Refining a minibinder against an acylphosphatase

The binder covers a surface of a Hyphomicrobiales acylphosphatase where an edge strand runs beside a helix. The strand offers backbone hydrogen bonds and several acidic side chains, and hydrophobic residues lie between it and the helix. The binder, 82 residues long, meets this surface with one strand and two helices. All structures and changes in binding described here are computed, not measured.

The target sequence is MSSKLATRLLIRGRVQSVGYRAWFAAEAERRRLTGWVRNRRDGSVEALILAPAETLHDLIEASRSGPPAARVTEVAFSEEDVQESEAGPGFDVRPTA

The starting binder is DNNGKGPTYVFPVVSPALGRLRLSLGIAIAMFQAAQYMLRRALRRGDEEMARELRERLEVIERIIEKYARKVAEQARREQQQ

At the outset, the binder's Tyr9 and Phe11 pair through their backbones with the target's Phe77 and Val75. Its first helix lays Ile27, Ala30, Met31 and Met38 across the site, and its second runs from the target's Leu5 to His57. Every swap is in the binder, and each trial is made on and compared with the current lead, initially the starting design.

Trial 1, G6N+M50T, leaves predicted binding about the same. The binder's Gly6 makes a backbone hydrogen bond with the target's Glu79, which Asn6 does not keep. Its Met50 rests against the target's Ser3, Lys4 and Leu5, whereas the shorter Thr50 only grazes Ser3 and Asp81. A new salt bridge from binder Arg45 to target Asp81 may offset these losses. Neither swap is kept.

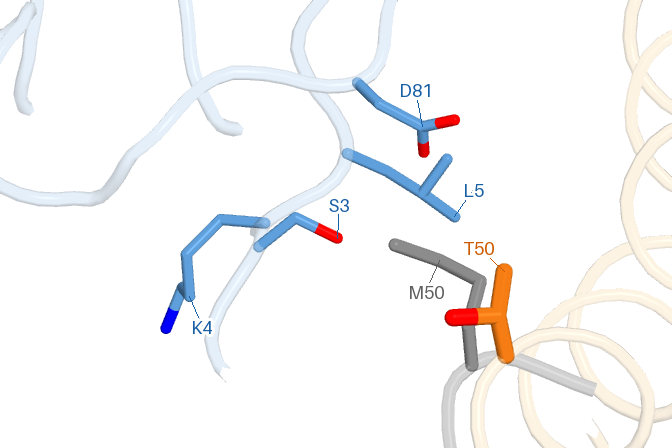
M50T beside the target's Ser3, Lys4, Leu5 and Asp81, with the old side chain gray, the new one orange and target residues blue. Each close-up shows one of several predicted models, with close polar atoms joined by dashes; the text goes by what most predictions agree on, which may be fewer bonds.

In trial 2, R20I+R45P, the binder is predicted to bind much more weakly, and no reliable complex emerges. Its Arg20 only brushes the target's Arg64 and its Arg45 has no steady partner, so lost contacts explain little. Both lie in the first helix, which proline, lacking a backbone amide hydrogen, could disrupt.

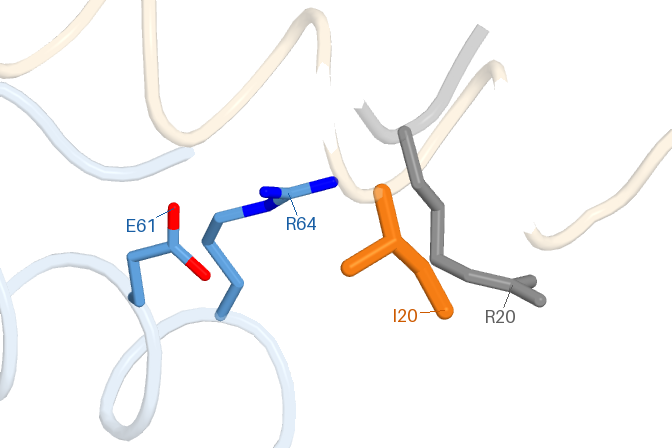
R20I near the target's Glu61 and Arg64, with the variant laid onto the earlier pose.

Trial 3 combines S24K+A28Q+M38N and is predicted to bind far more weakly, with its placement uncertain. In the lead, Ser24 hydrogen bonds with the target's His57 and Glu61, Ala28 sits just by that histidine, and Met38 lies against the target's Leu5 and Glu79 through Asp81. Longer side chains may crowd the target helix, and asparagine lacks methionine's nonpolar reach, but the effects cannot be separated.

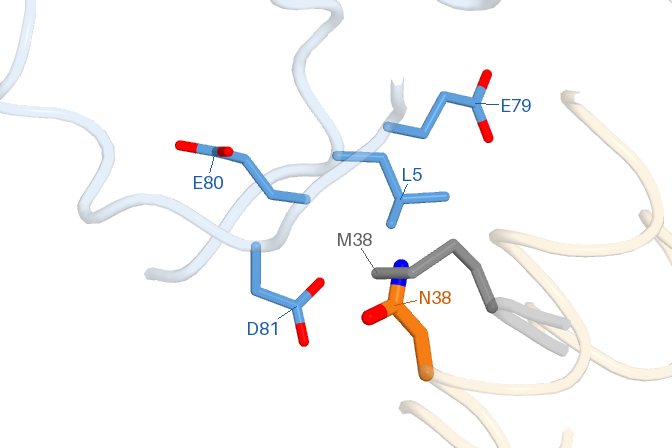
M38N with the target's Leu5, Glu79, Glu80 and Asp81.

With R57I alone, trial 4 is expected to bind much more weakly. The binder's Arg57 packs against the target's Leu5 and Ala53, hydrogen bonds to the backbone of Ala51 and forms a salt bridge with Glu79. Isoleucine is shorter and has no polar tip, which probably explains why the variant finds no convincing position on the target.

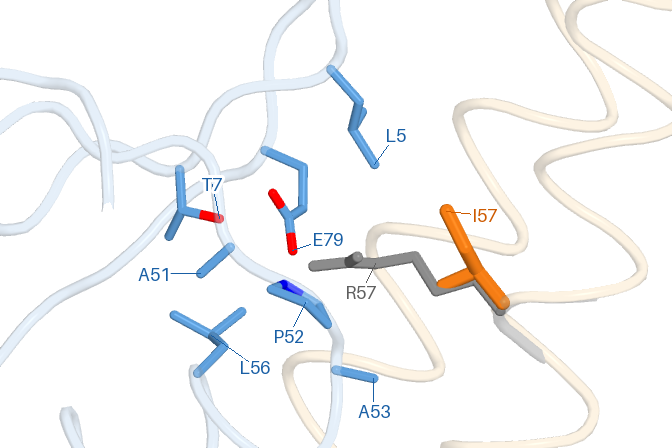
R57I among the target's Leu5, Ala51, Ala53 and Glu79, with the variant laid onto the earlier pose.

Trial 5, M50I+I64V, is also predicted to bind far more weakly and yields no dependable complex. Both swaps shorten a contact residue of the second helix: Met50 by the target's N-terminal strand, and Ile64 against the target's Glu54 and His57. Looser packing is plausible, although threonine at position 50 is tolerated in trial 1, so shortening there is not a sufficient explanation.

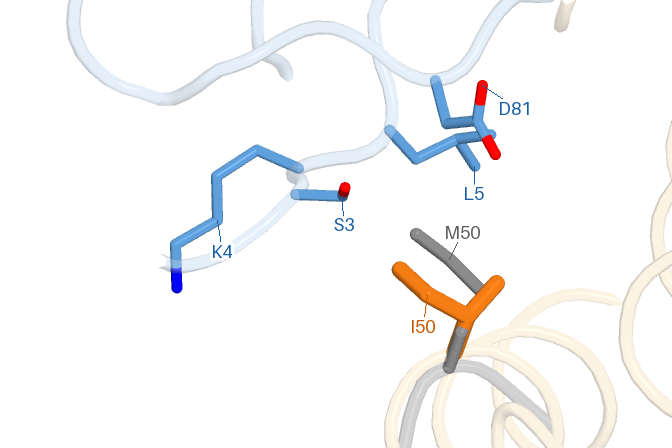
M50I beside the target's Ser3, Lys4, Leu5 and Asp81.

For Y9F+S24L, trial 6, the prediction is much weaker binding, with no settled arrangement. The binder's Tyr9 packs against the target's Phe77, and phenylalanine retains the ring while dropping the hydroxyl. Leucine at binder position 24 cannot reproduce serine's hydrogen bond to the target's Glu61. Both failed variants at position 24 replace a small side chain with a large one, though neither does so alone.

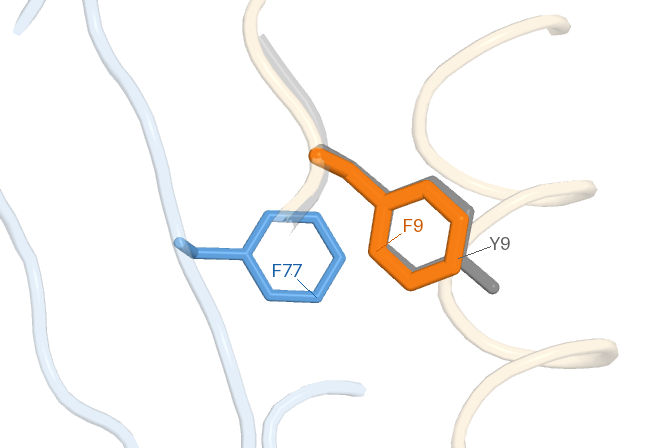
Y9F next to the target's Phe77.

Trial 7 makes the swap A34M and is predicted to bind more tightly. The binder's Ala34 touches only the target's Glu79, while Met34 extends along Phe77, Ser78 and Glu79. A flexible, nonpolar side chain appears to bury more of the edge strand. This variant becomes the current lead.

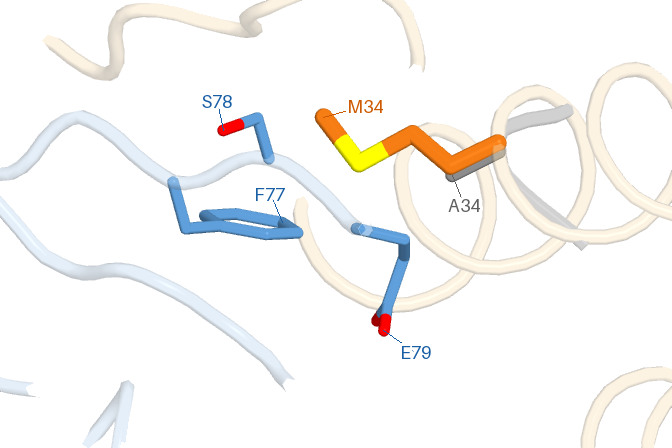
A34M along the target's Phe77, Ser78 and Glu79.

Trial 8, M34G+Q80E, is predicted to bind more weakly. The binder's Gly34 gives up methionine's packing and scarcely reaches the target's Glu79, and the salt bridge from binder Arg57 to that glutamate disappears. Binder position 80 has no steady contact before or after. The lost packing may contribute in this setting, as may added negative charge near an acidic target surface. Met34 stays.

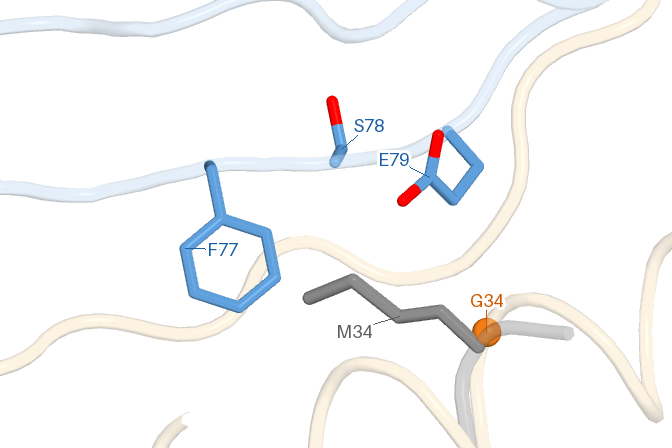
M34G with the target's Phe77, Ser78 and Glu79.

The swaps T8Y+V10G+Y68H in trial 9 give far weaker predicted binding and no trustworthy complex. In the lead, Thr8 skims the target's edge strand, Val10 packs against its Glu74 and Ala76, and Tyr68 leans on its His57. Valine favors strand structure and glycine does not, so the pairing could be undermined, but the bulkier residue 8 and smaller ring at 68 may also matter.

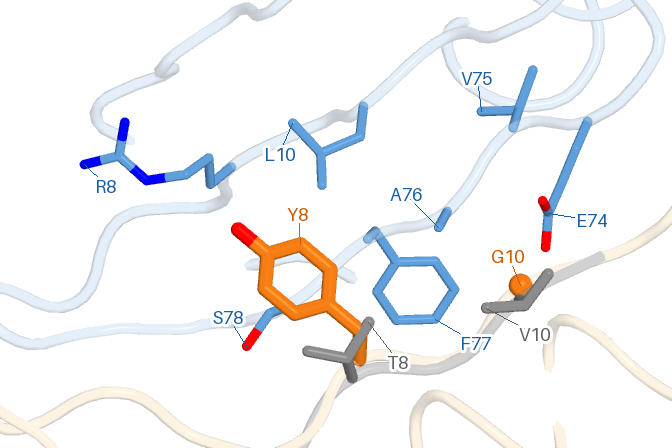
T8Y and V10G facing the target's strand from Glu74 to Ser78.

Trial 10, D47N, makes no appreciable difference to predicted binding. The binder's Asp47, in a loop, is barely in reach of the target's Ser3, and Asn47 forms a hydrogen bond with it. A bond at the rim probably gains little because water can satisfy the same groups. The lead is unchanged.

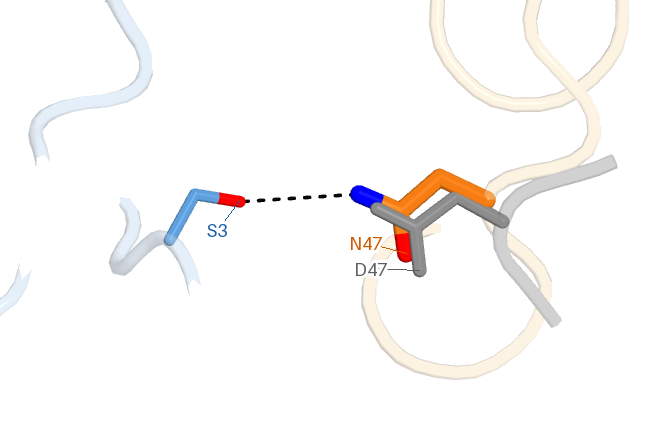
D47N beside the target's Ser3.

In trial 11, M38E is predicted to bind much more weakly, and the binder can no longer be placed with confidence. Its Met38 packs against the target's Leu5, Glu79 and Glu80. Glutamate would bring a negative charge to these acidic residues and cover the leucine poorly. Together with the asparagine of trial 3, this suggests a need for a nonpolar side chain.

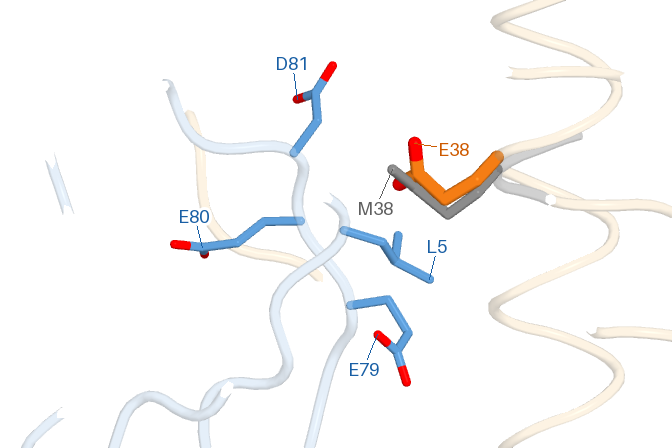
M38E among the target's Leu5, Glu79, Glu80 and Asp81, with the variant laid onto the earlier pose.

Trial 12, V13Q+M50G+Y68R, is expected to bind far more weakly, again without a well-defined complex. The lead's Val13 lightly contacts the target's Arg64, Val72 and Thr73. Glycine at binder position 50 removes the side chain covering the target's Ser3 through Leu5, and arginine at 68 replaces the ring against its His57. Any of these changes could contribute.

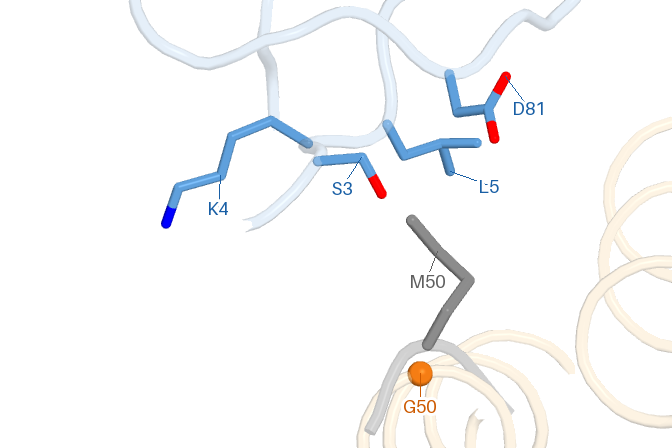
M50G by the target's Ser3, Lys4, Leu5 and Asp81, with the variant laid onto the earlier pose.

Much weaker binding is predicted for trial 13, Y9F+F11H, whose docking is unresolved. These binder residues pair with the target's Phe77 and Val75 through backbone atoms that both swaps retain, so those bonds do not explain the loss. The more polar histidine might pack poorly. However, Y9F also appears in trial 6 and cannot be assumed harmless.

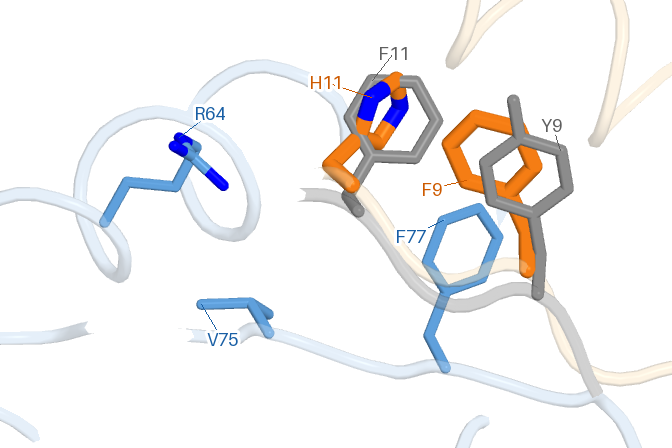
F11H and Y9F near the target's Arg64, Val75 and Phe77.

Trial 14 pairs M34G+R41Y and is predicted to bind much more tightly. The binder's Arg41 forms a salt bridge with the target's Asp81, whereas Tyr41 both hydrogen bonds to it and packs against it. Gly34 again loses methionine's packing, and binder Arg57 again loses its salt bridge. Along the strand, however, binder Tyr9 regains packing against the target's Phe77, and binder Val13 adds a backbone hydrogen bond with the target's Thr73.

Since M34G also occurs in the weaker trial 8, tyrosine is the likelier source of the gain, perhaps because its ring shelters the bond it makes. It is not tested alone, and the swaps may cooperate. Both pass into the current lead.

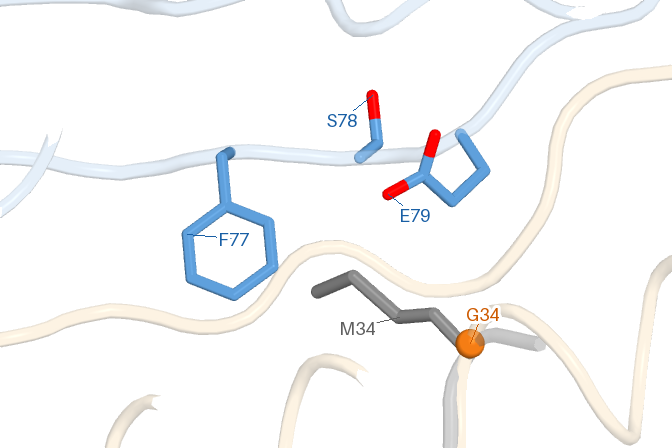
M34G beside the target's Phe77, Ser78 and Glu79.

With L23Q+E53A, trial 15 is predicted to bind more weakly. The binder's Gln23 packs against the target's Arg64 as Leu23 does, and binder position 53 makes no steady contact in either form. Elsewhere, the backbones of binder Phe11 and Pro12 lose hydrogen bonds to that arginine, and binder Lys5 approaches the like-charged Arg8 of the target. These indirect changes may contribute, but cannot be assigned to either swap.

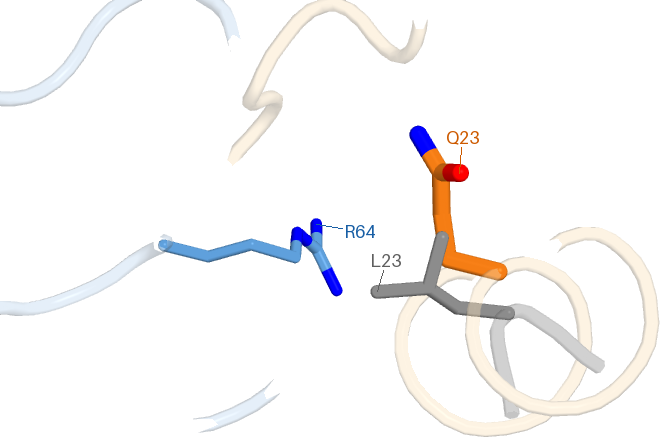
L23Q against the target's Arg64.

Trial 16, P7H+M50S, is predicted to bind far more weakly. The binder's Pro7 grazes the target's Phe77 through Glu79, and its Met50 packs against Ser3, Lys4 and Asp81. Neither replacement holds a steady contact. The binder shifts, and its Gly4 and Gly6 lose their backbone hydrogen bonds with the target's Asp81 and Glu79. Proline's rigidity and methionine's reach may together help secure this end.

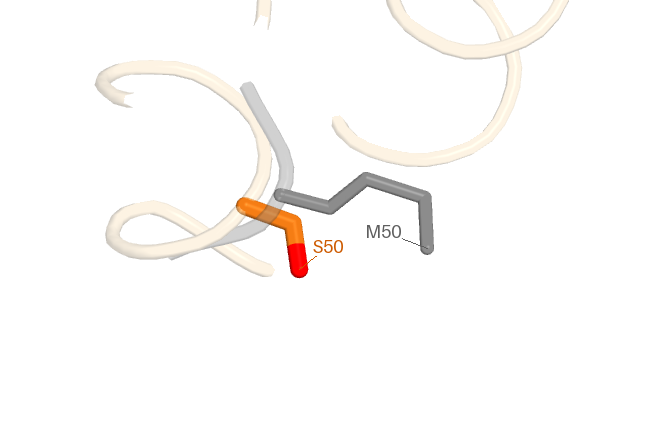
M50S with the old binder laid onto the new pose and no target residue close enough to be drawn.

Predicted binding is essentially unchanged by R20K in trial 17. Neither side chain has a steady contact with the target, and the swap preserves the positive charge, so little effect is unsurprising. The lead keeps Arg20.

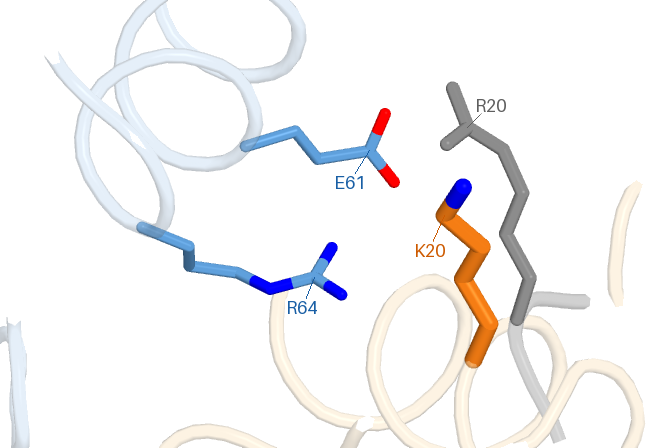
R20K near the target's Glu61 and Arg64.

Trial 18, P16S+L23Q+Q81N, is predicted to bind more tightly. The binder's Gln23 now hydrogen bonds with the target's Arg64 in place of leucine's packing, and binder Ile27 gains contact with the target's Phe77. Binder positions 16 and 81 have no steady contacts before or after. The backbone bonds from binder Phe11 and Pro12 to Arg64 vanish as in trial 15, so their loss need not be costly. Glutamine's new bond may help, but its mixed results suggest dependence on the accompanying swaps. All three are kept.

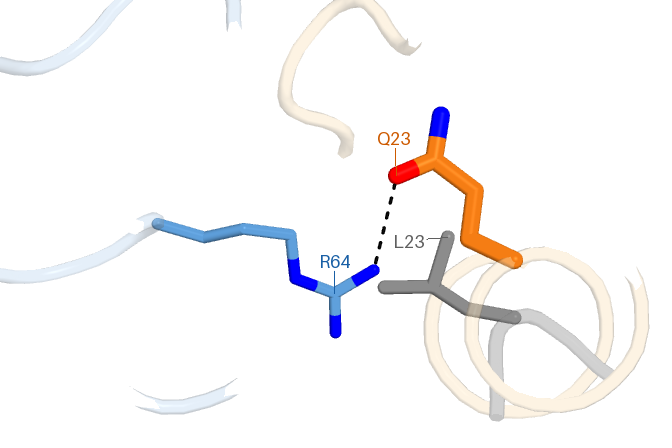
L23Q beside the target's Arg64.

This variant is the best design overall. It differs from the start by P16S+L23Q+A34G+R41Y+Q81N and is predicted to bind much more tightly, with a confidently modelled interface.

Its sequence is DNNGKGPTYVFPVVSSALGRLRQSLGIAIAMFQGAQYMLRYALRRGDEEMARELRERLEVIERIIEKYARKVAEQARREQNQ

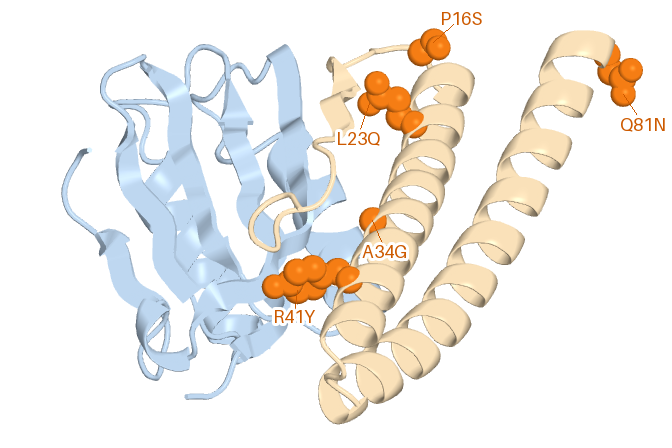
The whole final complex, with the target pale blue, the binder pale orange and side chains that differ from the start shown as orange spheres.

For this target, the predictions favor a binder that pairs with the edge strand from Thr73 to Asp81, using the backbones of its own residues 4, 6, 9, 11 and 13. Nonpolar side chains at binder positions 11, 27, 30 and 31, with Tyr9, cover the target's Phe77, while binder Ile64 and Tyr68 lie against the target helix. Single swaps give the clearest support to a long, polar-tipped arginine at binder position 57 and a nonpolar methionine at 38. The best predictions also have tyrosine at 41 facing the target's Asp81, and glutamine at 23 facing its Arg64. Binder position 34 depends on context, with methionine improving on alanine and glycine succeeding alongside Tyr41.

The predictions argue against negative charge at binder position 38 and against replacing Arg57 with a short hydrophobic residue. On the weaker evidence of combined swaps, they favor keeping the binder's small, polar Ser24, its Met50 and its strand residues 9 to 11, and avoiding proline within the first helix.